# Replacements in a nanobody against the sulfur reduction protein DsrE

The target is the sulfur reduction protein DsrE from the Asgard group.

Target sequence: MEMERVLIIFRKGPYGHINSLEGIRIAQGLLVLDVEADAVFIDDGVFNLVKDQNPTGIGHHSVMGALEAMHRYDIPIFACKQSMQKRGLTIEDIDPALEVKVISLEELSDLLLQAEATIAL

Starting nanobody: QVQLQESGGGLVQPGGSLRLSCAASGSTSSISYMGWYRQVPGKERELVATISKDGDTQFADSARGRFTISRGNAKNTVYLQMNNLKPEDTAVYYCWSFSIRGPRQSTWGQGTQVTVSS

Predicted complex (target, then binder):
């Protein structure tokens, strides 16, 4: 029996928030239960992935640490190419240590079709 | 299933160049990304460069400006051109591929040694 796969969708940016941290906590909990997770950042969610320009900013700094942990746990991190383009972002704006995979809308559709469950934040 | 075969490693002097090649076979139409990682003994494997199906590239900071990555005409081969090599570039270089369709796992080559020594 194949392992269940959950797609966690991050739609909101880092300001004021625990939404991104809550999503990462959920992903970690799924791994404890041997459920595979994928993380995808779309719309304003792509701003969570931008290199930290203000390391003293608690909200964004907290998200960056949580992203690094998610990568360490081997949860794939995807970013919607169209969402980045609309916001003037390129892969150069993202920390390469996170190994983010920039994906097309077609590839995003593949993630959605293969997910047994989705959690949108 | 995807299989990866590296070639092109070797011994080179500082300032020199090498070109690594990796050929993919098997279920290659499912490959979304290919690239290169490297591992120094006693350290974790680290990203060097990746290239997507659409040709978008990403580089580690240590490789940016000195290395380039490309796909061959059939897009089942990836190349890493390494210029201005430094002793710190000494490592085993692994070809890597990733498929979004299917089990979401990385596929690794067997590795090729690159040694930069005066």
């Amino acid at each position: 029996m194949e392992m269940e796969r959950v797609l966690i969708i991050f739609r909101k940016g880092p300001y004021g928030h625990i939404n991104s941290l809550e999503g990462i906590r959920i992903a970690q909990g799924l791994l404890v239960l041997d459920v595979e997770a994928d993380a995808v950042f779309i719309d304003d969610g792509v701003f969570n992935l931008v290199k930290d320009q203000n390391p003293t900013g608690i909200g964004h700094h907290s998200v960056m640490g949580a992203l690094e942990a998610m990568h360490r746990y081997d949860i794939p991190i995807f970013a919607c190419k169209q969402s980045m383009q609309k916001r003037g972002l390129t892969i150069e704006d993202i920390d390469p240590a996170l190994e983010v995979k920039v994906i097309s809308l077609e590839e995003l559709s593949d993630l959605l079709l293969q997910a047994e469950a989705t959690i949108a934040l | 299933q995807v299989q990866l075969q590296e070639s092109g490693g070797g011994l080179v002097q500082p300032g020199g160049s090498l070109r690594l090649s990796c050929a993919a076979s098997g279920s290659t139409s499912s490959i979304s990304y290919m690239g290169w990682y490297r591992q120094v003994p006693g350290k974790e494997r680290e990203l060097v460069a990746t290239i997507s199906k659409d040709g978008d590239t990403q580089f580690a900071d240590s490789a940016r400006g000195r290395f380039t990555i490309s796909r061959g005409n059939a897009k089942n081969t990836v190349y890493l051109q390494m210029n201005n090599l430094k002793p710190e570039d000494t490592a085993v270089y692994y070809c890597w591929s990733f498929s979004i369709r299917g089990p979401r796992q990385s596929t690794w080559g067997q590795g090729t040694q690159v040694t930069v020594s005066s």

Whether these proteins bind as described is a computational estimate, drawn from predicted structures of the interface; nothing here has been tested in the laboratory.

## 1. I100E

The first variant replaced I100, in CDR3 of the binder (residues are numbered sequentially along each chain). In the starting design, the baseline here, this isoleucine packed against the target's F78, I103, E107 and L111, while its backbone hydrogen-bonded to the target's Q114. Glutamate keeps some bulk but adds a negative charge.

The replacement is predicted to be harmful, so the baseline kept I100. The model gave no reliable placement for E100. A likely reason is that a charged side chain is poorly suited to a spot lined by the target's nonpolar F78, I103 and L111.

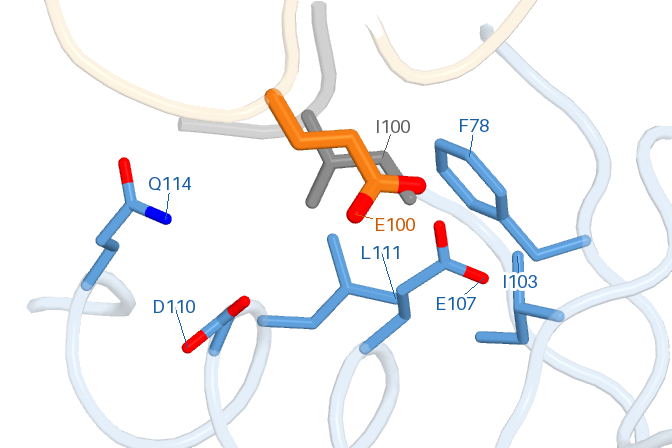
Close-up of I100E laid onto the earlier design's pose, with the old side chain gray, the new one orange and the target's F78, I103, E107, D110, L111 and Q114 blue. Here and below, any dashes link polar atoms that lie close in one sampled model; a bond that most other predictions lack is treated as absent in the text.

## 2. S32N

S32 lies in CDR1 and made only slight contact with the target's E107. Asparagine is also polar and uncharged, but it is larger and carries an amide.

Predicted binding was greatly improved, and N32 was carried forward into the baseline. In the new model N32 hydrogen-bonds to the target's E107, which probably accounts for part of the gain. There were losses too: the I100 backbone no longer hydrogen-bonded to the target's Q114, and the binder's R104 no longer packed against the target's L111.

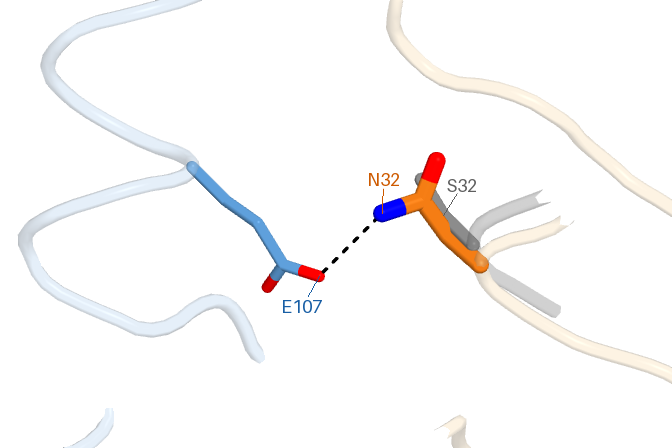
Close-up of S32N, with the target's E107 drawn.

## 3. G102N

G102 sits in CDR3, where it lightly touched the target's Q114. Asparagine puts a polar side chain where glycine has none.

This variant is predicted to be strongly harmful, and G102 stayed. N102 made slight contact with the target's R5. Neighboring R101 gained a backbone hydrogen bond to R5 and packing on Q114, and P103 now packed against R5, but I100 lost its packing on the target's F78 and L47 lost its contact with the target's E99. The added side chain may have shifted the loop, trading one set of contacts for a less favorable one.

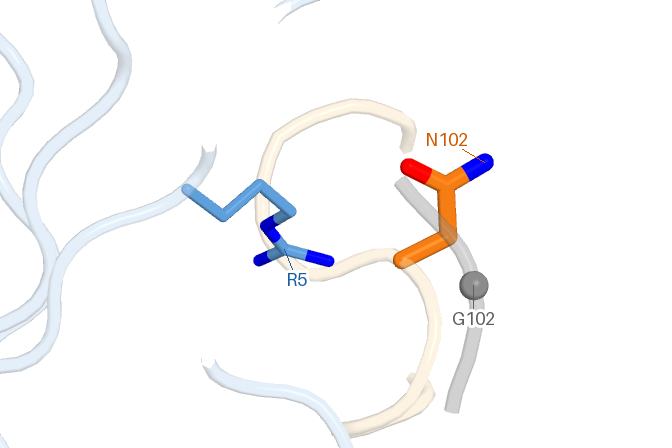
Close-up of G102N, with the target's R5 drawn.

## 4. R104A

R104, also in CDR3, formed a salt bridge with the target's D38, packed against D38 and R5, and hydrogen-bonded to the target's Q114. It did this despite lying near the like charge of R5. Alanine removes both the charge and most of the side chain.

Predicted binding was greatly reduced, and the baseline retained R104. No dependable pose emerged for A104. Alanine can make neither the salt bridge nor the side-chain hydrogen bond, so losing them is the probable cause.

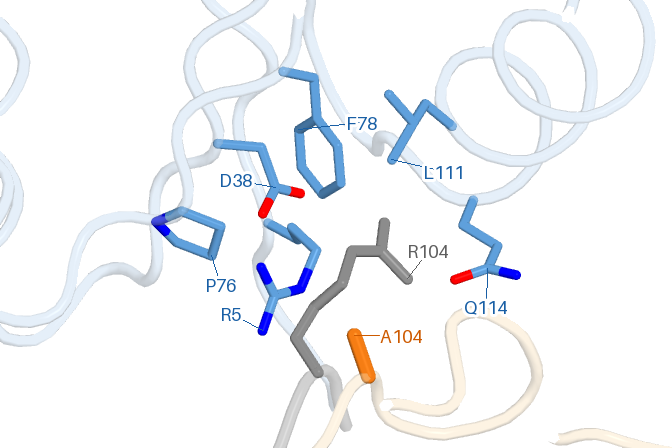
Close-up of R104A laid onto the earlier design's pose, with the target's R5, D38, P76, F78, L111 and Q114 drawn.

## 5. D56R

In CDR2, D56 formed a salt bridge with the target's K81. Arginine reverses the charge at this position.

The replacement is predicted to be very harmful, and it was not kept. The model could not place R56 with confidence. The simplest inference is electrostatic: a positive side chain cannot pair with the target's positive K81 and would tend to be repelled by it.

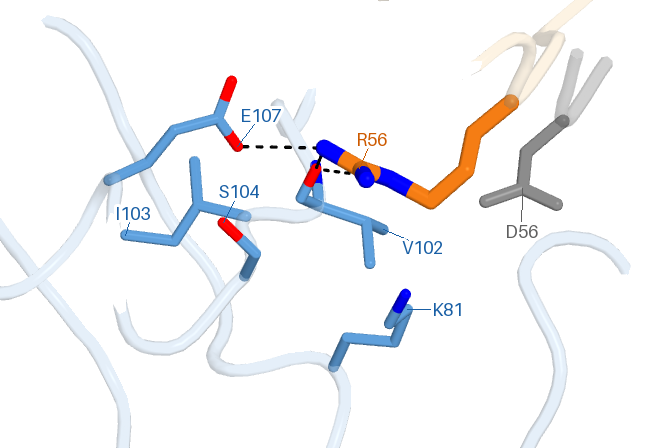
Close-up of D56R, with the target's K81, V102, I103, S104 and E107 drawn.

## 6. F59S

F59 is at the edge of the interface in CDR2, just brushing the target's P96. Serine is much smaller and polar.

Predicted binding was reduced, and F59 remained in the baseline. S59 still made the same slight contact with P96, so direct contacts do not explain the drop. Phenylalanine may instead help to support the binder's own loop, though the contacts cannot show this.

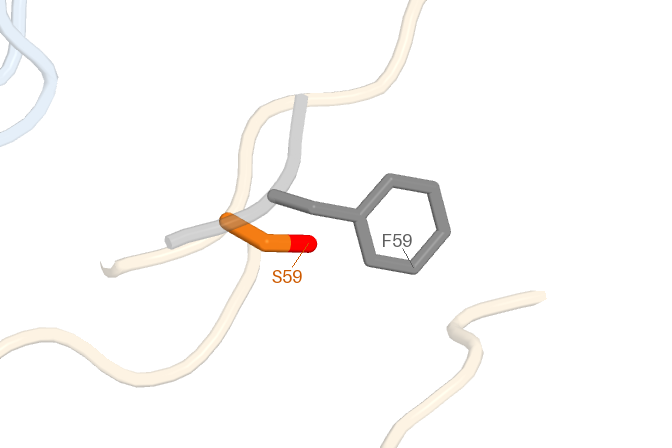
Close-up of F59S, with no target residue near enough to be drawn.

## 7. F59V

The same F59, with its light touch on the target's P96, was next replaced by valine, which is nonpolar like phenylalanine but smaller and not aromatic.

This variant, too, is predicted to be harmful, and the baseline was unchanged. V59 had no stable contact with the target. Elsewhere, R104 gained packing on the target's P76 while L47 lost its packing on E99. Since valine keeps the nonpolar character, the missing size or aromatic ring may matter here, but the evidence is indirect.

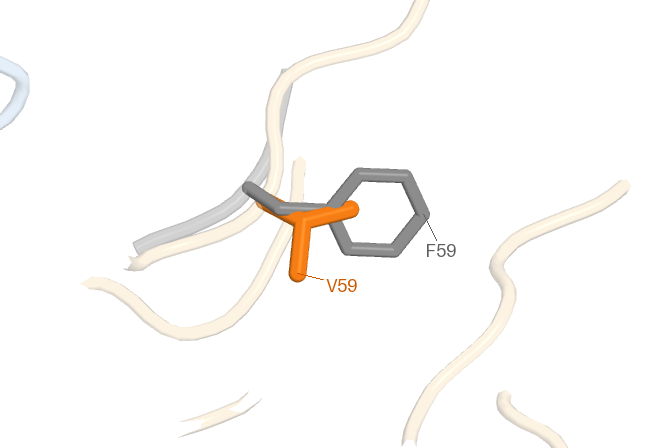
Close-up of F59V, with no target residue near enough to be drawn.

## 8. Q58K

Q58, in CDR2, packed against the target's I91. Lysine is similar in length but ends in a positive charge.

The replacement is predicted to be strongly harmful, and Q58 was retained. K58 had no trustworthy pose. The added charge is the main chemical difference, and it may be unwelcome beside the nonpolar I91.

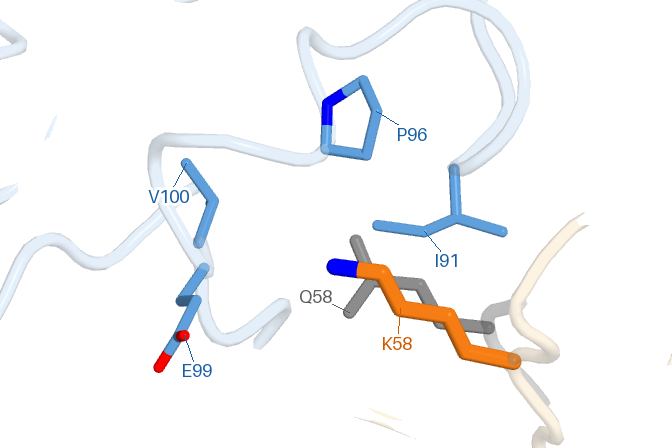
Close-up of Q58K, with the target's I91, P96, E99 and V100 drawn.

## 9. I100R

This variant returned to I100, which in the current baseline packed against the target's F78, E107 and L111. Arginine is longer and positively charged, the opposite charge to the glutamate tried earlier.

Predicted binding fell by a large margin, and I100 stayed in place. Again the model settled on no clear arrangement. A positive charge might have been expected to suit the target's E107, yet both charge signs fared badly at this position, which suggests that the nonpolar character of isoleucine is what counts.

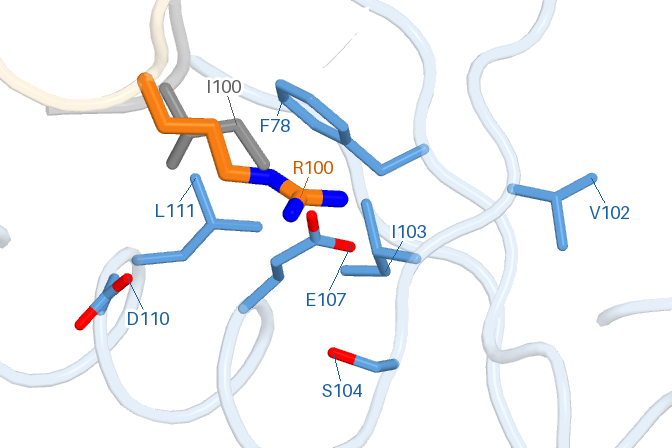
Close-up of I100R laid onto the earlier design's pose, with the target's F78, V102, I103, S104, E107, D110 and L111 drawn.

## 10. Y33Q

Y33, in CDR1, did two things: it packed against the target's K101, and its side chain hydrogen-bonded to the backbone of the target's V102. Glutamine is polar but has no aromatic ring.

The replacement is predicted to be harmful, so Y33 was kept. Q33 preserved the hydrogen bond to V102 but lost the packing on K101, and L47 also lost its packing on the target's E99. The hydrogen bond alone evidently did not make up for the missing ring in the model.

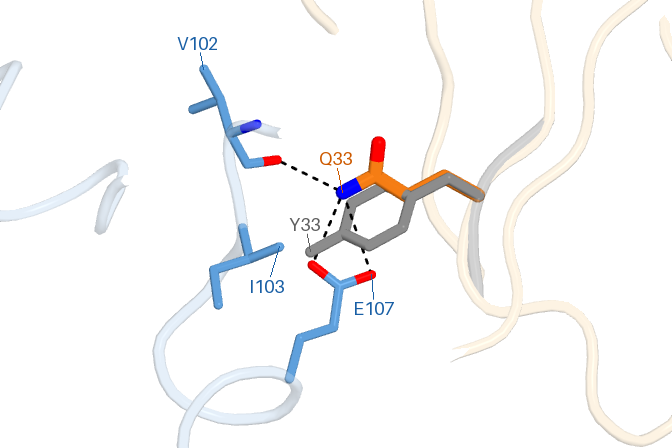
Close-up of Y33Q, with the old binder laid onto the new pose and the target's V102, I103 and E107 drawn.

## 11. N32Y

N32, carried forward from the S32N variant, hydrogen-bonded to the target's E107. Tyrosine can also hydrogen-bond, but it is far bulkier.

Predicted binding was sharply reduced, and the baseline kept N32. Y32 could not be placed reliably. Because tyrosine retains a polar group, its size is the more likely problem.

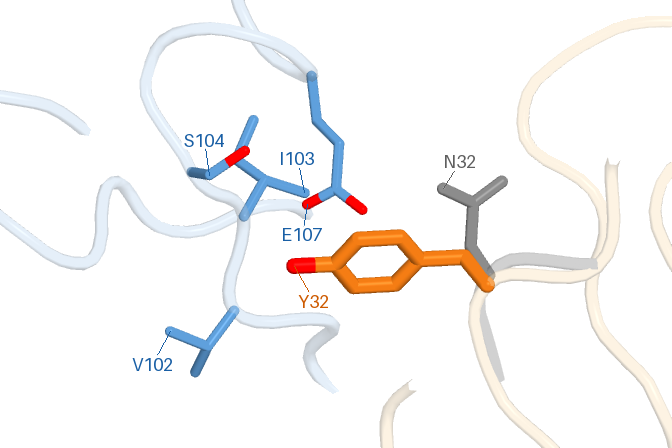
Close-up of N32Y laid onto the earlier design's pose, with the target's V102, I103, S104 and E107 drawn.

## 12. F59P

Here F59, still only grazing the target's P96, was replaced by proline, which is smaller and restricts the backbone.

This is predicted to be very harmful, a larger drop than with serine or valine, and F59 stayed. The model offered no convincing pose. Proline's rigidity may disturb the loop, on top of the loss of the aromatic ring.

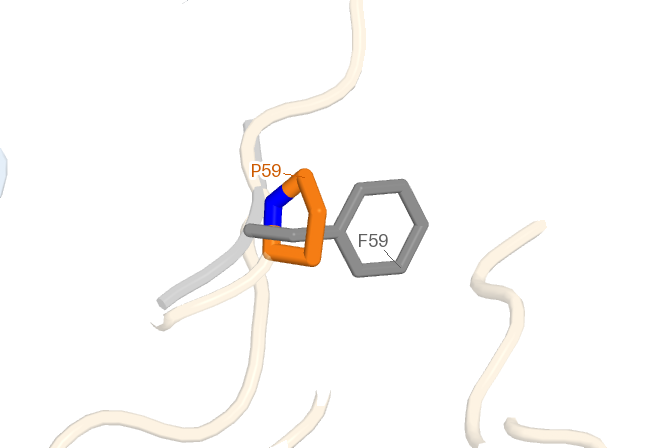
Close-up of F59P, with no target residue near enough to be drawn.

## 13. F98W

F98, in CDR3, packed against the target's F78 and K101. Tryptophan is also aromatic, but larger.

Predicted binding was reduced, and F98 remained. W98 packed against the same two target residues, so its own contacts do not account for the result. L47 did lose its packing on the target's E99; the extra bulk may have caused a small shift, but that is uncertain.

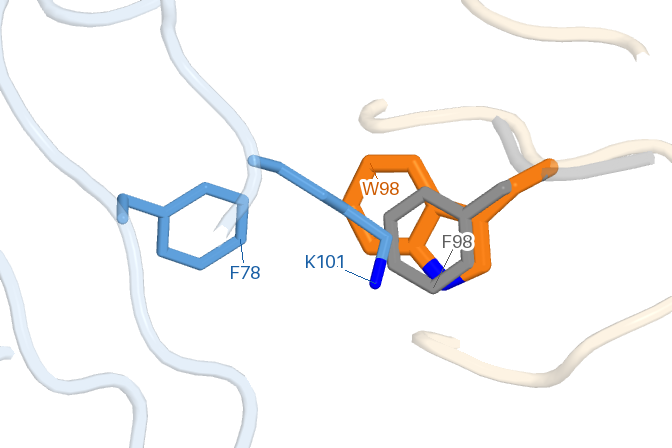
Close-up of F98W, with the target's F78 and K101 drawn.

## 14. G102D

At G102, which lightly touched the target's Q114, aspartate introduced a side chain with a negative charge.

The variant is predicted to be strongly harmful, and glycine was retained. D102 had no confident placement. Neutral asparagine also failed here, so the presence of any side chain, rather than its charge, may be the difficulty.

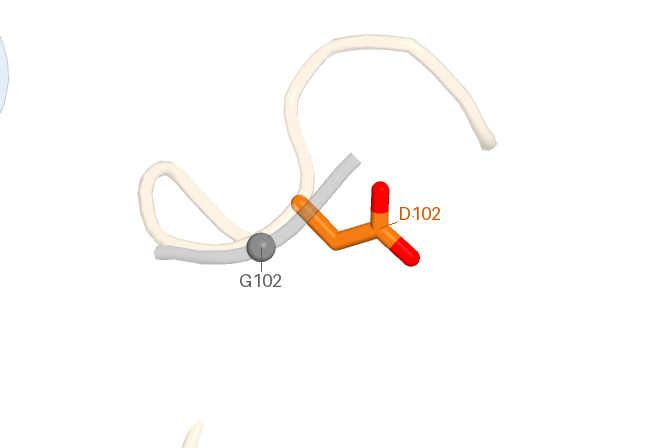
Close-up of G102D laid onto the earlier design's pose, with no target residue near enough to be drawn.

## 15. Q105R

Q105, near the end of CDR3, had no lasting contact with the target. Arginine is longer and positively charged.

The replacement is predicted to be helpful, and R105 joined the baseline. It formed a salt bridge with the target's D38 and packed against R5, despite the like charge there. R104 in turn moved off R5, while D54 gained a salt bridge with the target's K81 and I100 gained packing on D110. The new pairing with D38 is a plausible source of the improvement.

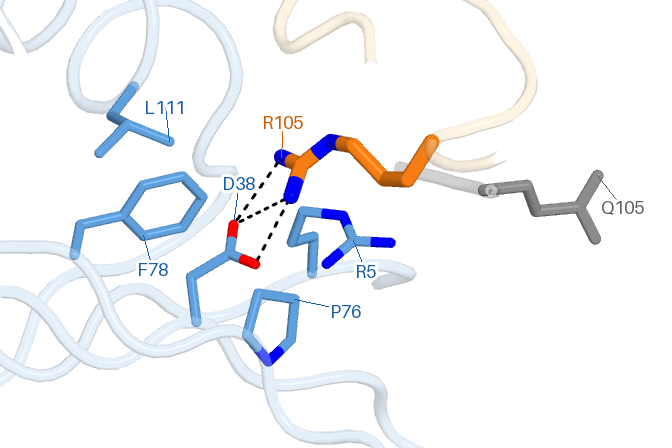
Close-up of Q105R, with the target's R5, D38, P76, F78 and L111 drawn.

## 16. Y33F

Y33 still packed against the target's K101 and hydrogen-bonded through its side chain to the backbone of V102. Phenylalanine keeps the ring but lacks the hydroxyl.

Predicted binding was improved, and F33 was carried forward. The hydrogen bond to V102 was lost, but F33 packed against both K101 and the target's I103. Alongside the glutamine result, this suggests that aromatic packing matters more here than the hydrogen bond.

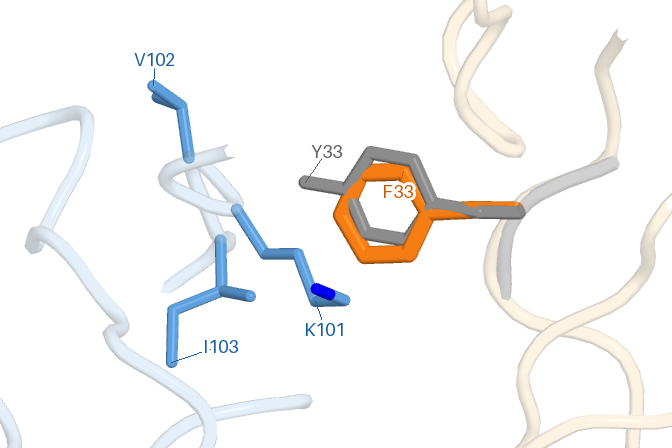
Close-up of Y33F, with the target's K101, V102 and I103 drawn.

## The best design

The best design overall is the last baseline, which carries S32N, Q105R and Y33F. Its predicted binding is far better than that of the starting nanobody.

Final nanobody: QVQLQESGGGLVQPGGSLRLSCAASGSTSSINFMGWYRQVPGKERELVATISKDGDTQFADSARGRFTISRGNAKNTVYLQMNNLKPEDTAVYYCWSFSIRGPRRSTWGQGTQVTVSS

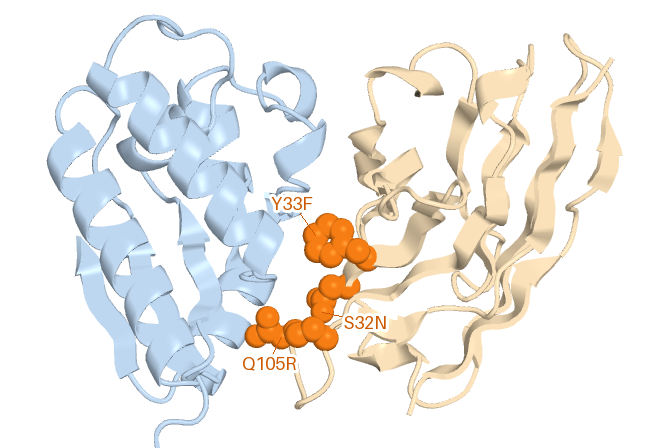
The whole final complex, with the target pale blue, the binder pale orange and the side chains that differ from the start shown as orange spheres.

## What this target wants from a binder

The predictions favor a nonpolar center with well-placed polar and charged contacts around it. At position 100, isoleucine suits the target's F78 and L111, and neither charge was tolerated. Position 33 favors an aromatic ring against K101, with phenylalanine ahead of tyrosine and glutamine behind both. Position 98 favors phenylalanine over the larger tryptophan, for reasons the contacts leave open.

Around that center, charge should complement the target. D56 suits K81, and reversing its charge was costly. A positive side chain that reaches D38 is also favored: R104 filled that role at first, and R105 does in the final design. Whether R104 is still needed there was not tested. At position 32, a compact asparagine that can reach E107 is preferred to serine or bulky tyrosine.

Some positions call for restraint. Position 102 is best left as glycine, since both side chains tried there were very harmful in the predictions. Position 58 favors neutral glutamine over lysine. F59 is worth keeping although it hardly touches the target, as serine, valine and proline were all predicted to be worse. What to avoid, then, is charge against the nonpolar center, a positive charge facing K81, and extra bulk at positions 32 and 102.